Biochemist: The target is bacterial dodecin: MVEKTIELTGTSTSSIEEAVNVAIGRAAVTIQNLRRFRVKEIRGVVENGVVSQWHVTIDLSFVVSERVHE

The starting antibody Fv, with heavy (HC) and light (LC) chains each numbered sequentially, is: VH: EVQLLESGGGVVQPGGSLRLSCAASGFTSDISRDNWVRQAPGRGLEWVSAIFSLTGSTYYADSVKGRFTISRDNSKNTLYLQMNSLRAEDTAVYYCAKHVLLFGPGGSPTLIWYWGQGTLVTVSS VL: DIVMTQSPLSLPVTPGEPASISCRSSQSLLLVPGLTLLDWYLQKPGQSPQLLIYLVSNRFSGVPDRFSGSGSGTDFTLKISRVEAEDVGVYYCMQDLQLPVTFGQGTRLEIK

The predicted pose of the binder on its target:
Amino acid sequence: MVEKTIELTGTSTSSIEEAVNVAIGRAAVTIQNLRRFRVKEIRGVVENGVVSQWHVTIDLSFVVSERVHE
Amino acid sequence: EVQLLESGGGVVQPGGSLRLSCAASGFTSDISRDNWVRQAPGRGLEWVSAIFSLTGSTYYADSVKGRFTISRDNSKNTLYLQMNSLRAEDTAVYYCAKHVLLFGPGGSPTLIWYWGQGTLVTVSS
Amino acid sequence: DIVMTQSPLSLPVTPGEPASISCRSSQSLLLVPGLTLLDWYLQKPGQSPQLLIYLVSNRFSGVPDRFSGSGSGTDFTLKISRVEAEDVGVYYCMQDLQLPVTFGQGTRLEIK
Repeated sequence: MVEKTIELTGTSTSSIEEAVNVAIGRAAVTIQNLRRFRVKEIRGVVENGVVSQWHVTIDLSFVVSERVHE
Repeated sequence: EVQLLESGGGVVQPGGSLRLSCAASGFTSDISRDNWVRQAPGRGLEWVSAIFSLTGSTYYADSVKGRFTISRDNSKNTLYLQMNSLRAEDTAVYYCAKHVLLFGPGGSPTLIWYWGQGTLVTVSS
Repeated sequence: DIVMTQSPLSLPVTPGEPASISCRSSQSLLLVPGLTLLDWYLQKPGQSPQLLIYLVSNRFSGVPDRFSGSGSGTDFTLKISRVEAEDVGVYYCMQDLQLPVTFGQGTRLEIK
């Protein structure tokens, strides 16, 4: 069993949580067996004195089988 | 430049077999779900099969399950569809379609479908 | 399987006029808040499908801003604010929430 990791950045105008879930959800379309994530960085855009967008960078881990299934 | 080029289509009798190939080039990401999608003459689009590039897991539409086998050769960057026990209703243009996870500025993921030009399979007696 | 139902199936339009295509899914296409897995494709005569709108409302690179997508849950709309001759073809909605990937029946847009 091999676990691999990729780095992704999710964005949201609403919340840090949504940014993370959107990034993971987009990866799930092409990557199976997603297991865990780690937040690496949280950034935001400020407009008119408020946060207008969240940018959350994560490491996302998934399992790749060492054996090819039929 | 991204390219998908299908080949292997032709005319075959019912019960026959064909193997379709799709050569991929110019892709910067190997994270994808590779698909075959078909379109019968004058009809809409029907998803046929997929293989996930990283896990090798395969999936099939019920209409082809047990008769078709999707596979990849990573060394040749080529997707295959082995079609056995062909029927008249399998007559269609077969598109190779890659659903690729791309990383844009700042690492933002984007999901893009790329389509080949198609290869015609005709099943007739 | 998620059934995708488009209306109308045939759409004759006068050039310069707006067009609207509806797509309904048999179940919600929402994966998580902020992510709904519904795309729109255009298949021009003699060509393969090309991506037009992804994830409900995002225009793909090079797609004119006269195209817009909207909707949520099970009901989605593609709008063309002013139809041009180059817009002729068959429009498909597509869900990718679960396998099998399923398409609407297609809407043939024609200039009348």

Structural biologist: All structures and outcomes here are computed predictions for the interface, not measurements.

Biochemist: What does HC Thr55Ala + LC Val32Lys do?

Structural biologist: It ranks lower than the start. In CDR-H2, alanine lacks the hydroxyl for threonine's hydrogen bond to target Gln32. In CDR-L1, lysine keeps valine's contact with target Asn21 but loses Val22. Either loss could matter.

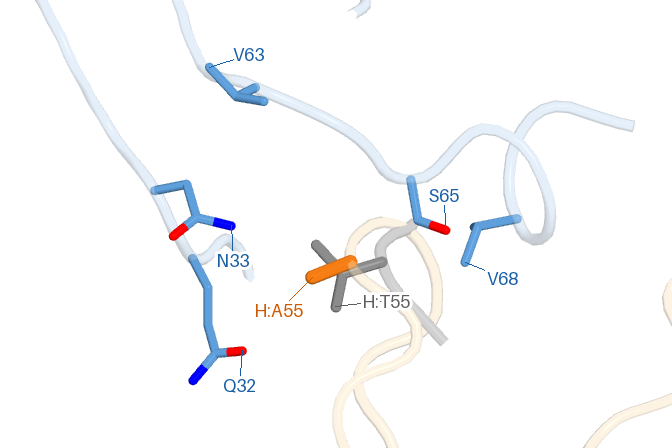
HC Thr55Ala near target Gln32 and Asn33, with the old side chain gray, the new one orange and target residues blue. The close-ups each come from a single predicted structure, whose polar contacts are dashed; some don't hold up in repeat predictions, and the text doesn't count them.

Biochemist: And HC Leu101Arg + LC Leu35Phe?

Structural biologist: Predicted binding is far weaker. HC Leu101, in CDR-H3, lies against target Ala27 and Thr30, and LC Leu35, in CDR-L1, against Gly25 and Arg26. Charge or bulk may fit poorly on this helix, but the variant's pose is too uncertain to tell.

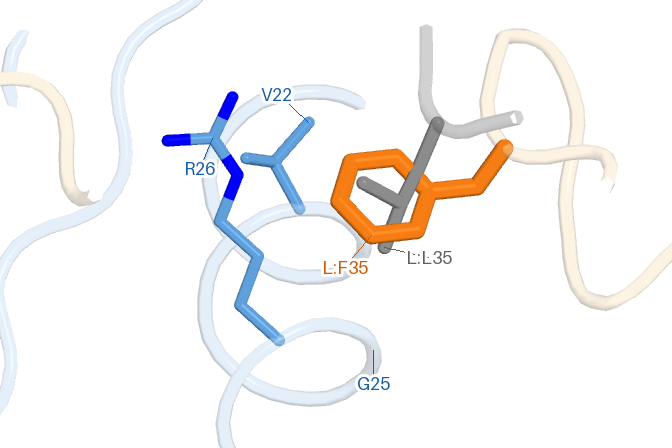
LC Leu35Phe beside target Val22, Gly25 and Arg26.

Biochemist: What about HC Phe103Trp + LC Leu35Tyr?

Structural biologist: This ranks lower. Both edits add bulk, one where CDR-H3 meets target Leu8 and one at the helix. With no reliable pose, the cause stays open.

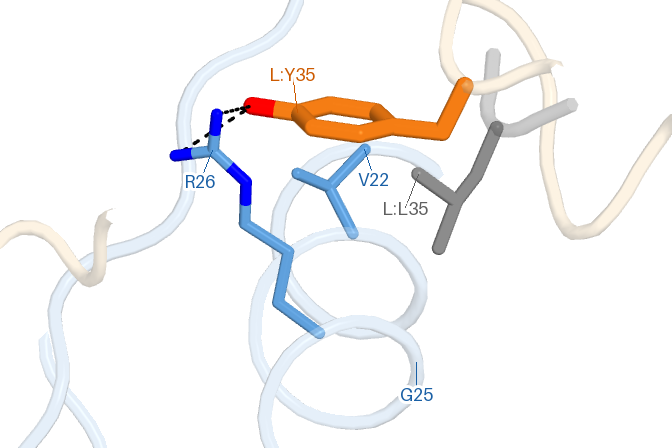
LC Leu35Tyr beside target Val22, Gly25 and Arg26.

Biochemist: How does HC Gly107Arg + Ser108Glu fare?

Structural biologist: It is predicted to bind more tightly and becomes the best design so far. In CDR-H3, arginine keeps glycine's backbone hydrogen bond with target Thr9, adds one to Glu7's backbone and rests against Glu7 and Leu8. Glutamate reaches further than serine, hydrogen-bonding to target Thr11 and forming a salt bridge with Arg26.

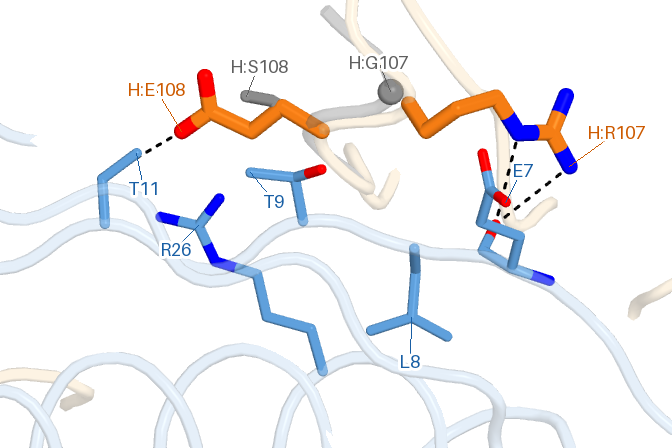
HC Gly107Arg + Ser108Glu with target Glu7, Leu8, Thr9, Thr11 and Arg26.

Biochemist: Then HC Arg107Gly + LC Val32Thr?

Structural biologist: The ranking is essentially unchanged, so neither edit is kept. Glycine gives up target Glu7 and Leu8 but holds the Thr9 bond, while threonine touches Asn21 without Val22. The arginine's extra contacts may be dispensable.

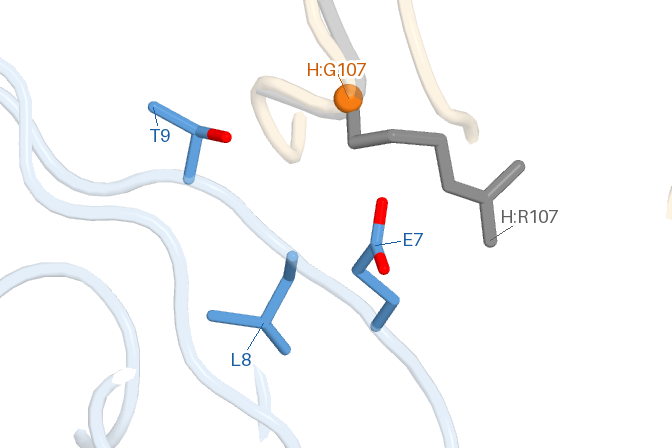
HC Arg107Gly beside target Glu7, Leu8 and Thr9.

Biochemist: What happens with HC Ser32Asp + LC Leu35Phe?

Structural biologist: It is predicted to destabilize the complex greatly. In CDR-H1, serine and aspartate both just graze target Thr30. Phenylalanine keeps target Arg26 but loses Gly25, perhaps because a rigid ring nestles there less well than leucine. The added charge could also contribute.

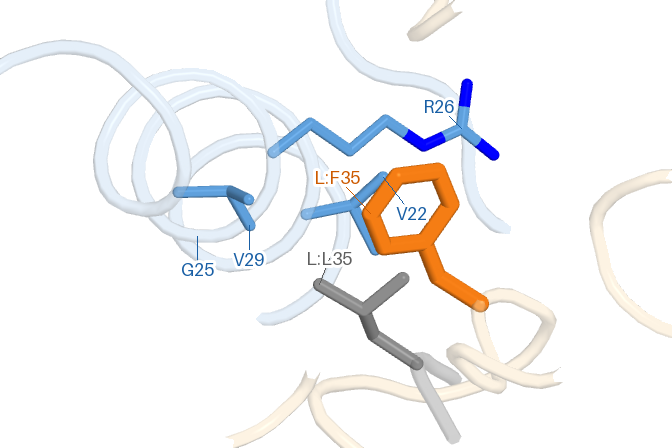
LC Leu35Phe with target Val22, Gly25, Arg26 and Val29.

Biochemist: And HC Phe52Tyr + Leu111Ile?

Structural biologist: It ranks higher, and both edits carry forward. The CDR-H2 ring still lies on target Thr30 and Gln32, and the CDR-H3 isoleucine, like leucine, on Arg26 and Val29. HC His99 gains contact with target Val29 and Thr30, while HC Leu101 loses Ala27. Subtle repacking may explain the gain.

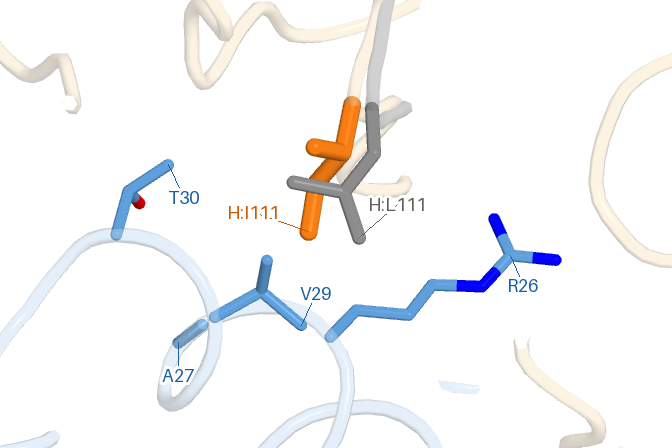
HC Leu111Ile near target Arg26, Ala27, Val29 and Thr30.

Biochemist: What about HC Tyr52Glu + Glu108Leu?

Structural biologist: That ranks far below the best design so far. Without the ring, HC position 52 leaves target Thr30 and only brushes Gln32, which also loses its bond to HC Thr55. Leucine touches target Gly10 and Arg26, but cannot replace glutamate's hydrogen bond to Thr11.

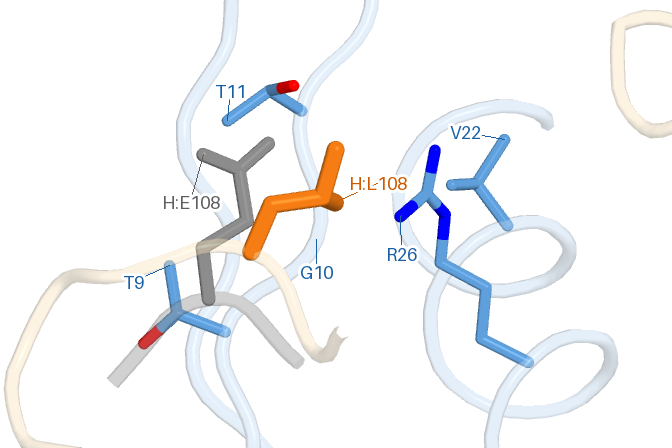
HC Glu108Leu among target Thr9, Gly10, Thr11 and Arg26.

Biochemist: How about HC Arg33Asp + Tyr52Asn?

Structural biologist: The pair is expected to reduce affinity sharply. Arg33, in CDR-H1, donates a hydrogen bond to the backbone of target Val29, which aspartate cannot do. Asparagine bonds to target Thr30's backbone but gives up the ring's packing.

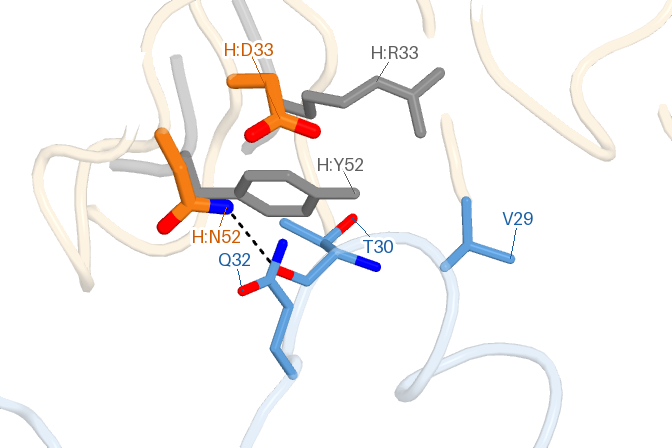
HC Arg33Asp + Tyr52Asn near target Val29, Thr30 and Gln32.

Biochemist: And HC Tyr52Phe + Arg107Gly?

Structural biologist: Predicted binding is about the same, and the best design so far stands. Either ring covers target Thr30 and Gln32, and glycine retains the Thr9 bond, suggesting that the hydroxyl and the arginine side chain add little.

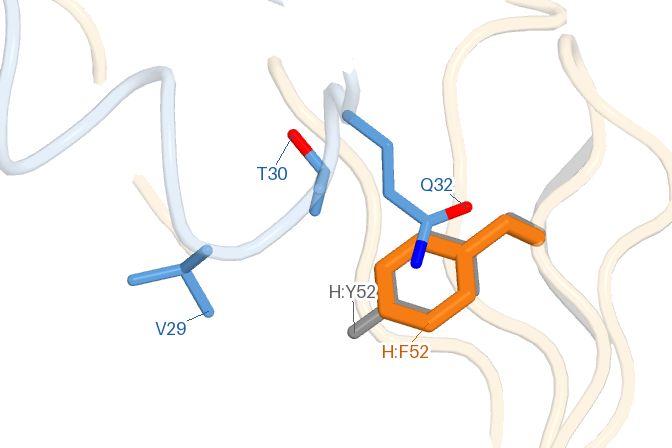
HC Tyr52Phe beside target Val29, Thr30 and Gln32.

Biochemist: What does HC His99Val + Arg107Gly do?

Structural biologist: It is predicted to stabilize the complex and becomes the best design so far. In CDR-H3, valine takes over histidine's contacts with target Val29 and Thr30, and glycine keeps the Thr9 bond. HC Leu101 trades target Ile31 for Ala27, and HC Pro109 reaches Ala23. A small nonpolar residue plausibly suits this patch, though valine's effect is not isolated.

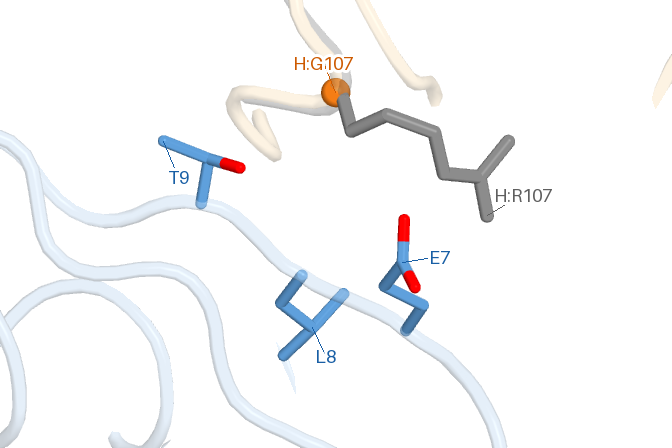
HC Arg107Gly with target Glu7, Leu8 and Thr9.

Biochemist: Then HC Arg33Asp + LC Asp96Ser?

Structural biologist: It ranks much lower. The new aspartate touches target Thr30, but the bond to Val29's backbone goes, as does HC Ser57's bond to Gln32. In CDR-L3, Asp96 only skims target Val29 and serine makes no lasting contact. Both Arg33Asp variants fall steeply, suggesting that this arginine matters.

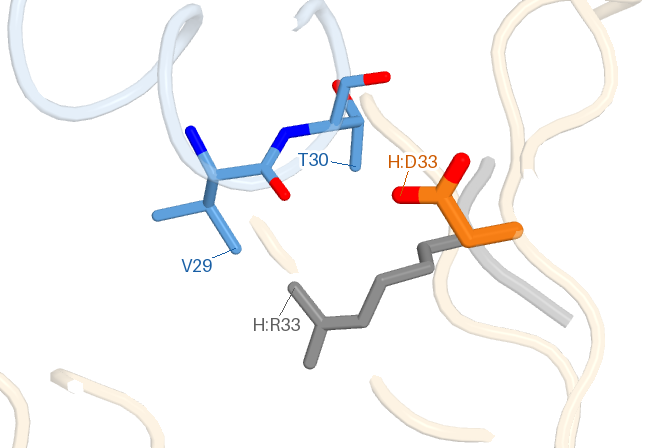
HC Arg33Asp beside target Val29 and Thr30.

Biochemist: What about LC Val32Pro + Gly34Tyr?

Structural biologist: It is predicted to bind more weakly. In CDR-L1, proline loses valine's hold on target Asn21 and Val22. Tyrosine, unlike glycine, covers both, plus Glu17 and Glu18, and hydrogen-bonds to Glu17. Those contacts don't explain the drop; the loop may be strained.

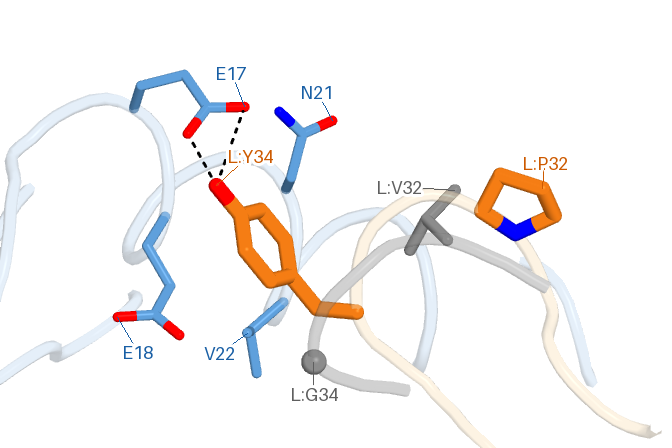
LC Val32Pro + Gly34Tyr near target Glu17, Glu18, Asn21 and Val22, with the old binder laid onto the new pose.

Biochemist: And HC Ile31Val + Tyr59Trp?

Structural biologist: The ranking falls. The shorter CDR-H1 side chain still meets target Ile31. In CDR-H2, tryptophan leans on target Gln32 without tyrosine's hydrogen bond, and HC Thr55 loses its bond there too. Packing seems a poor substitute at this amide.

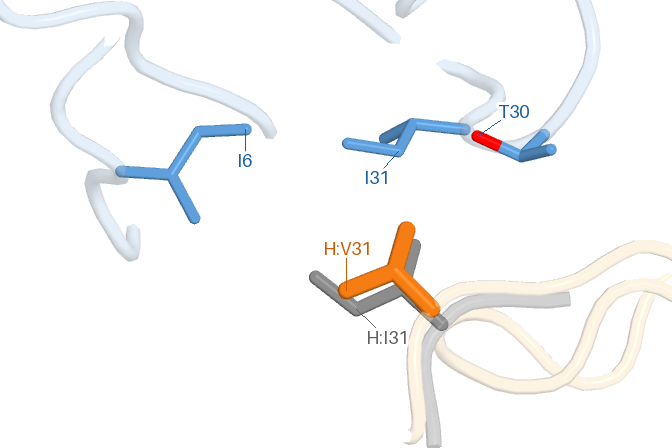
HC Ile31Val near target Ile6, Thr30 and Ile31.

Biochemist: How does HC Leu54Ile + Glu108Gly fare?

Structural biologist: Predicted binding is weaker. In CDR-H2, isoleucine keeps target Phe62 but exchanges Ile31 for Val64. Glycine forfeits glutamate's hydrogen bond to target Thr11 and salt bridge with Arg26.

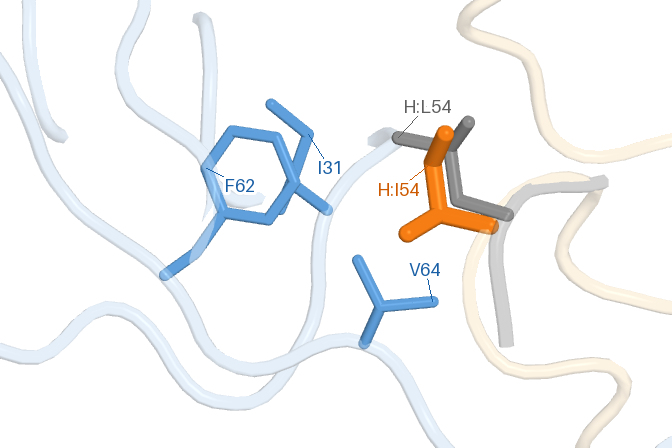
HC Leu54Ile with target Ile31, Phe62 and Val64.

Biochemist: What about HC Leu54Val + Gly107Ala?

Structural biologist: This is expected to reduce affinity. Valine also shifts from target Ile31 to Val64, and alanine loses the backbone bond with Thr9. Arginine keeps that bond, so side-chain size alone cannot explain its loss.

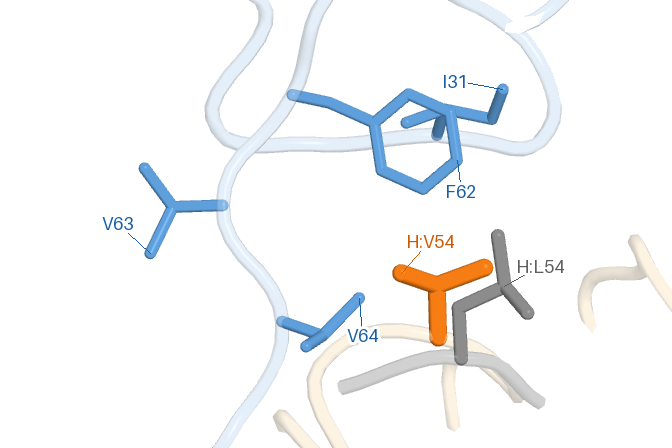
HC Leu54Val near target Ile31, Phe62, Val63 and Val64.

Biochemist: And HC Leu54Ile + LC Leu35Arg?

Structural biologist: It ranks lower. Isoleucine retains target Ile31 and Phe62 this time and adds Val64. Arginine bonds to target Gly25's backbone but leaves Arg26, possibly through charge repulsion, and LC Leu31 and Val32 lose target Gly25 and Val22, respectively.

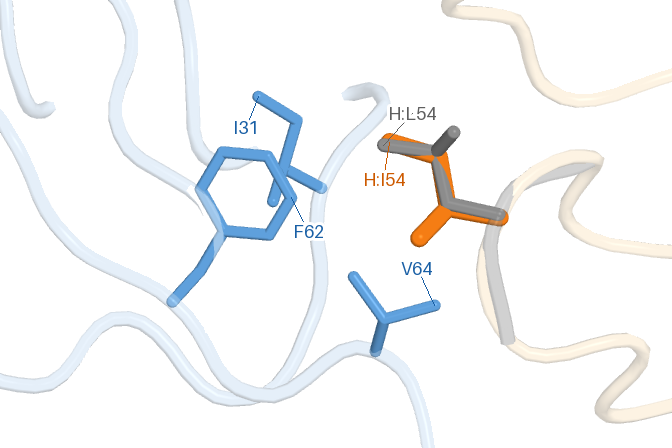
HC Leu54Ile beside target Ile31, Phe62 and Val64.

Biochemist: Which design is best overall?

Structural biologist: The one carrying HC Phe52Tyr + His99Val + Ser108Glu + Leu111Ile. It ranks far above the start, with a confidently predicted interface: VH: EVQLLESGGGVVQPGGSLRLSCAASGFTSDISRDNWVRQAPGRGLEWVSAIYSLTGSTYYADSVKGRFTISRDNSKNTLYLQMNSLRAEDTAVYYCAKVVLLFGPGGEPTIIWYWGQGTLVTVSS VL: DIVMTQSPLSLPVTPGEPASISCRSSQSLLLVPGLTLLDWYLQKPGQSPQLLIYLVSNRFSGVPDRFSGSGSGTDFTLKISRVEAEDVGVYYCMQDLQLPVTFGQGTRLEIK

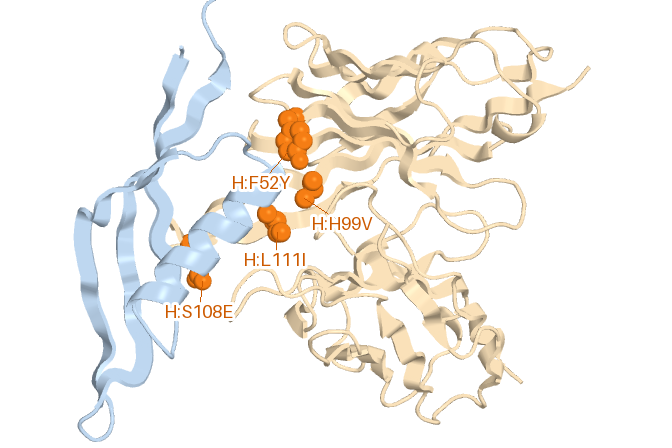
The final complex, with the target pale blue, the binder pale orange and side chains differing from the start as orange spheres.

Biochemist: What does this target want from a binder?

Structural biologist: The predictions favor aliphatic side chains along the target helix from Asn21 to Thr30: HC Val99, Leu101 and Ile111, and LC Val32 and Leu35. They favor an aromatic ring at HC 52 over target Thr30 and Gln32, and leucine at HC 54 against Ile31 and Phe62.

Polar partners complete the interface. HC Arg33 bonds to target Val29's backbone, HC Thr55, Ser57 and Tyr59 to Gln32, and HC Glu108 to Thr11 and Arg26. Glycine suffices at HC 107 for backbone pairing with target Thr9.

Since every variant pairs two edits, individual effects remain inferences. Still, the predictions argue against rings or arginine at LC 35, aspartate at HC 33, losing the ring at HC 52, branching closer to the backbone at HC 54, and giving up hydrogen bonds to target Gln32 or Thr11.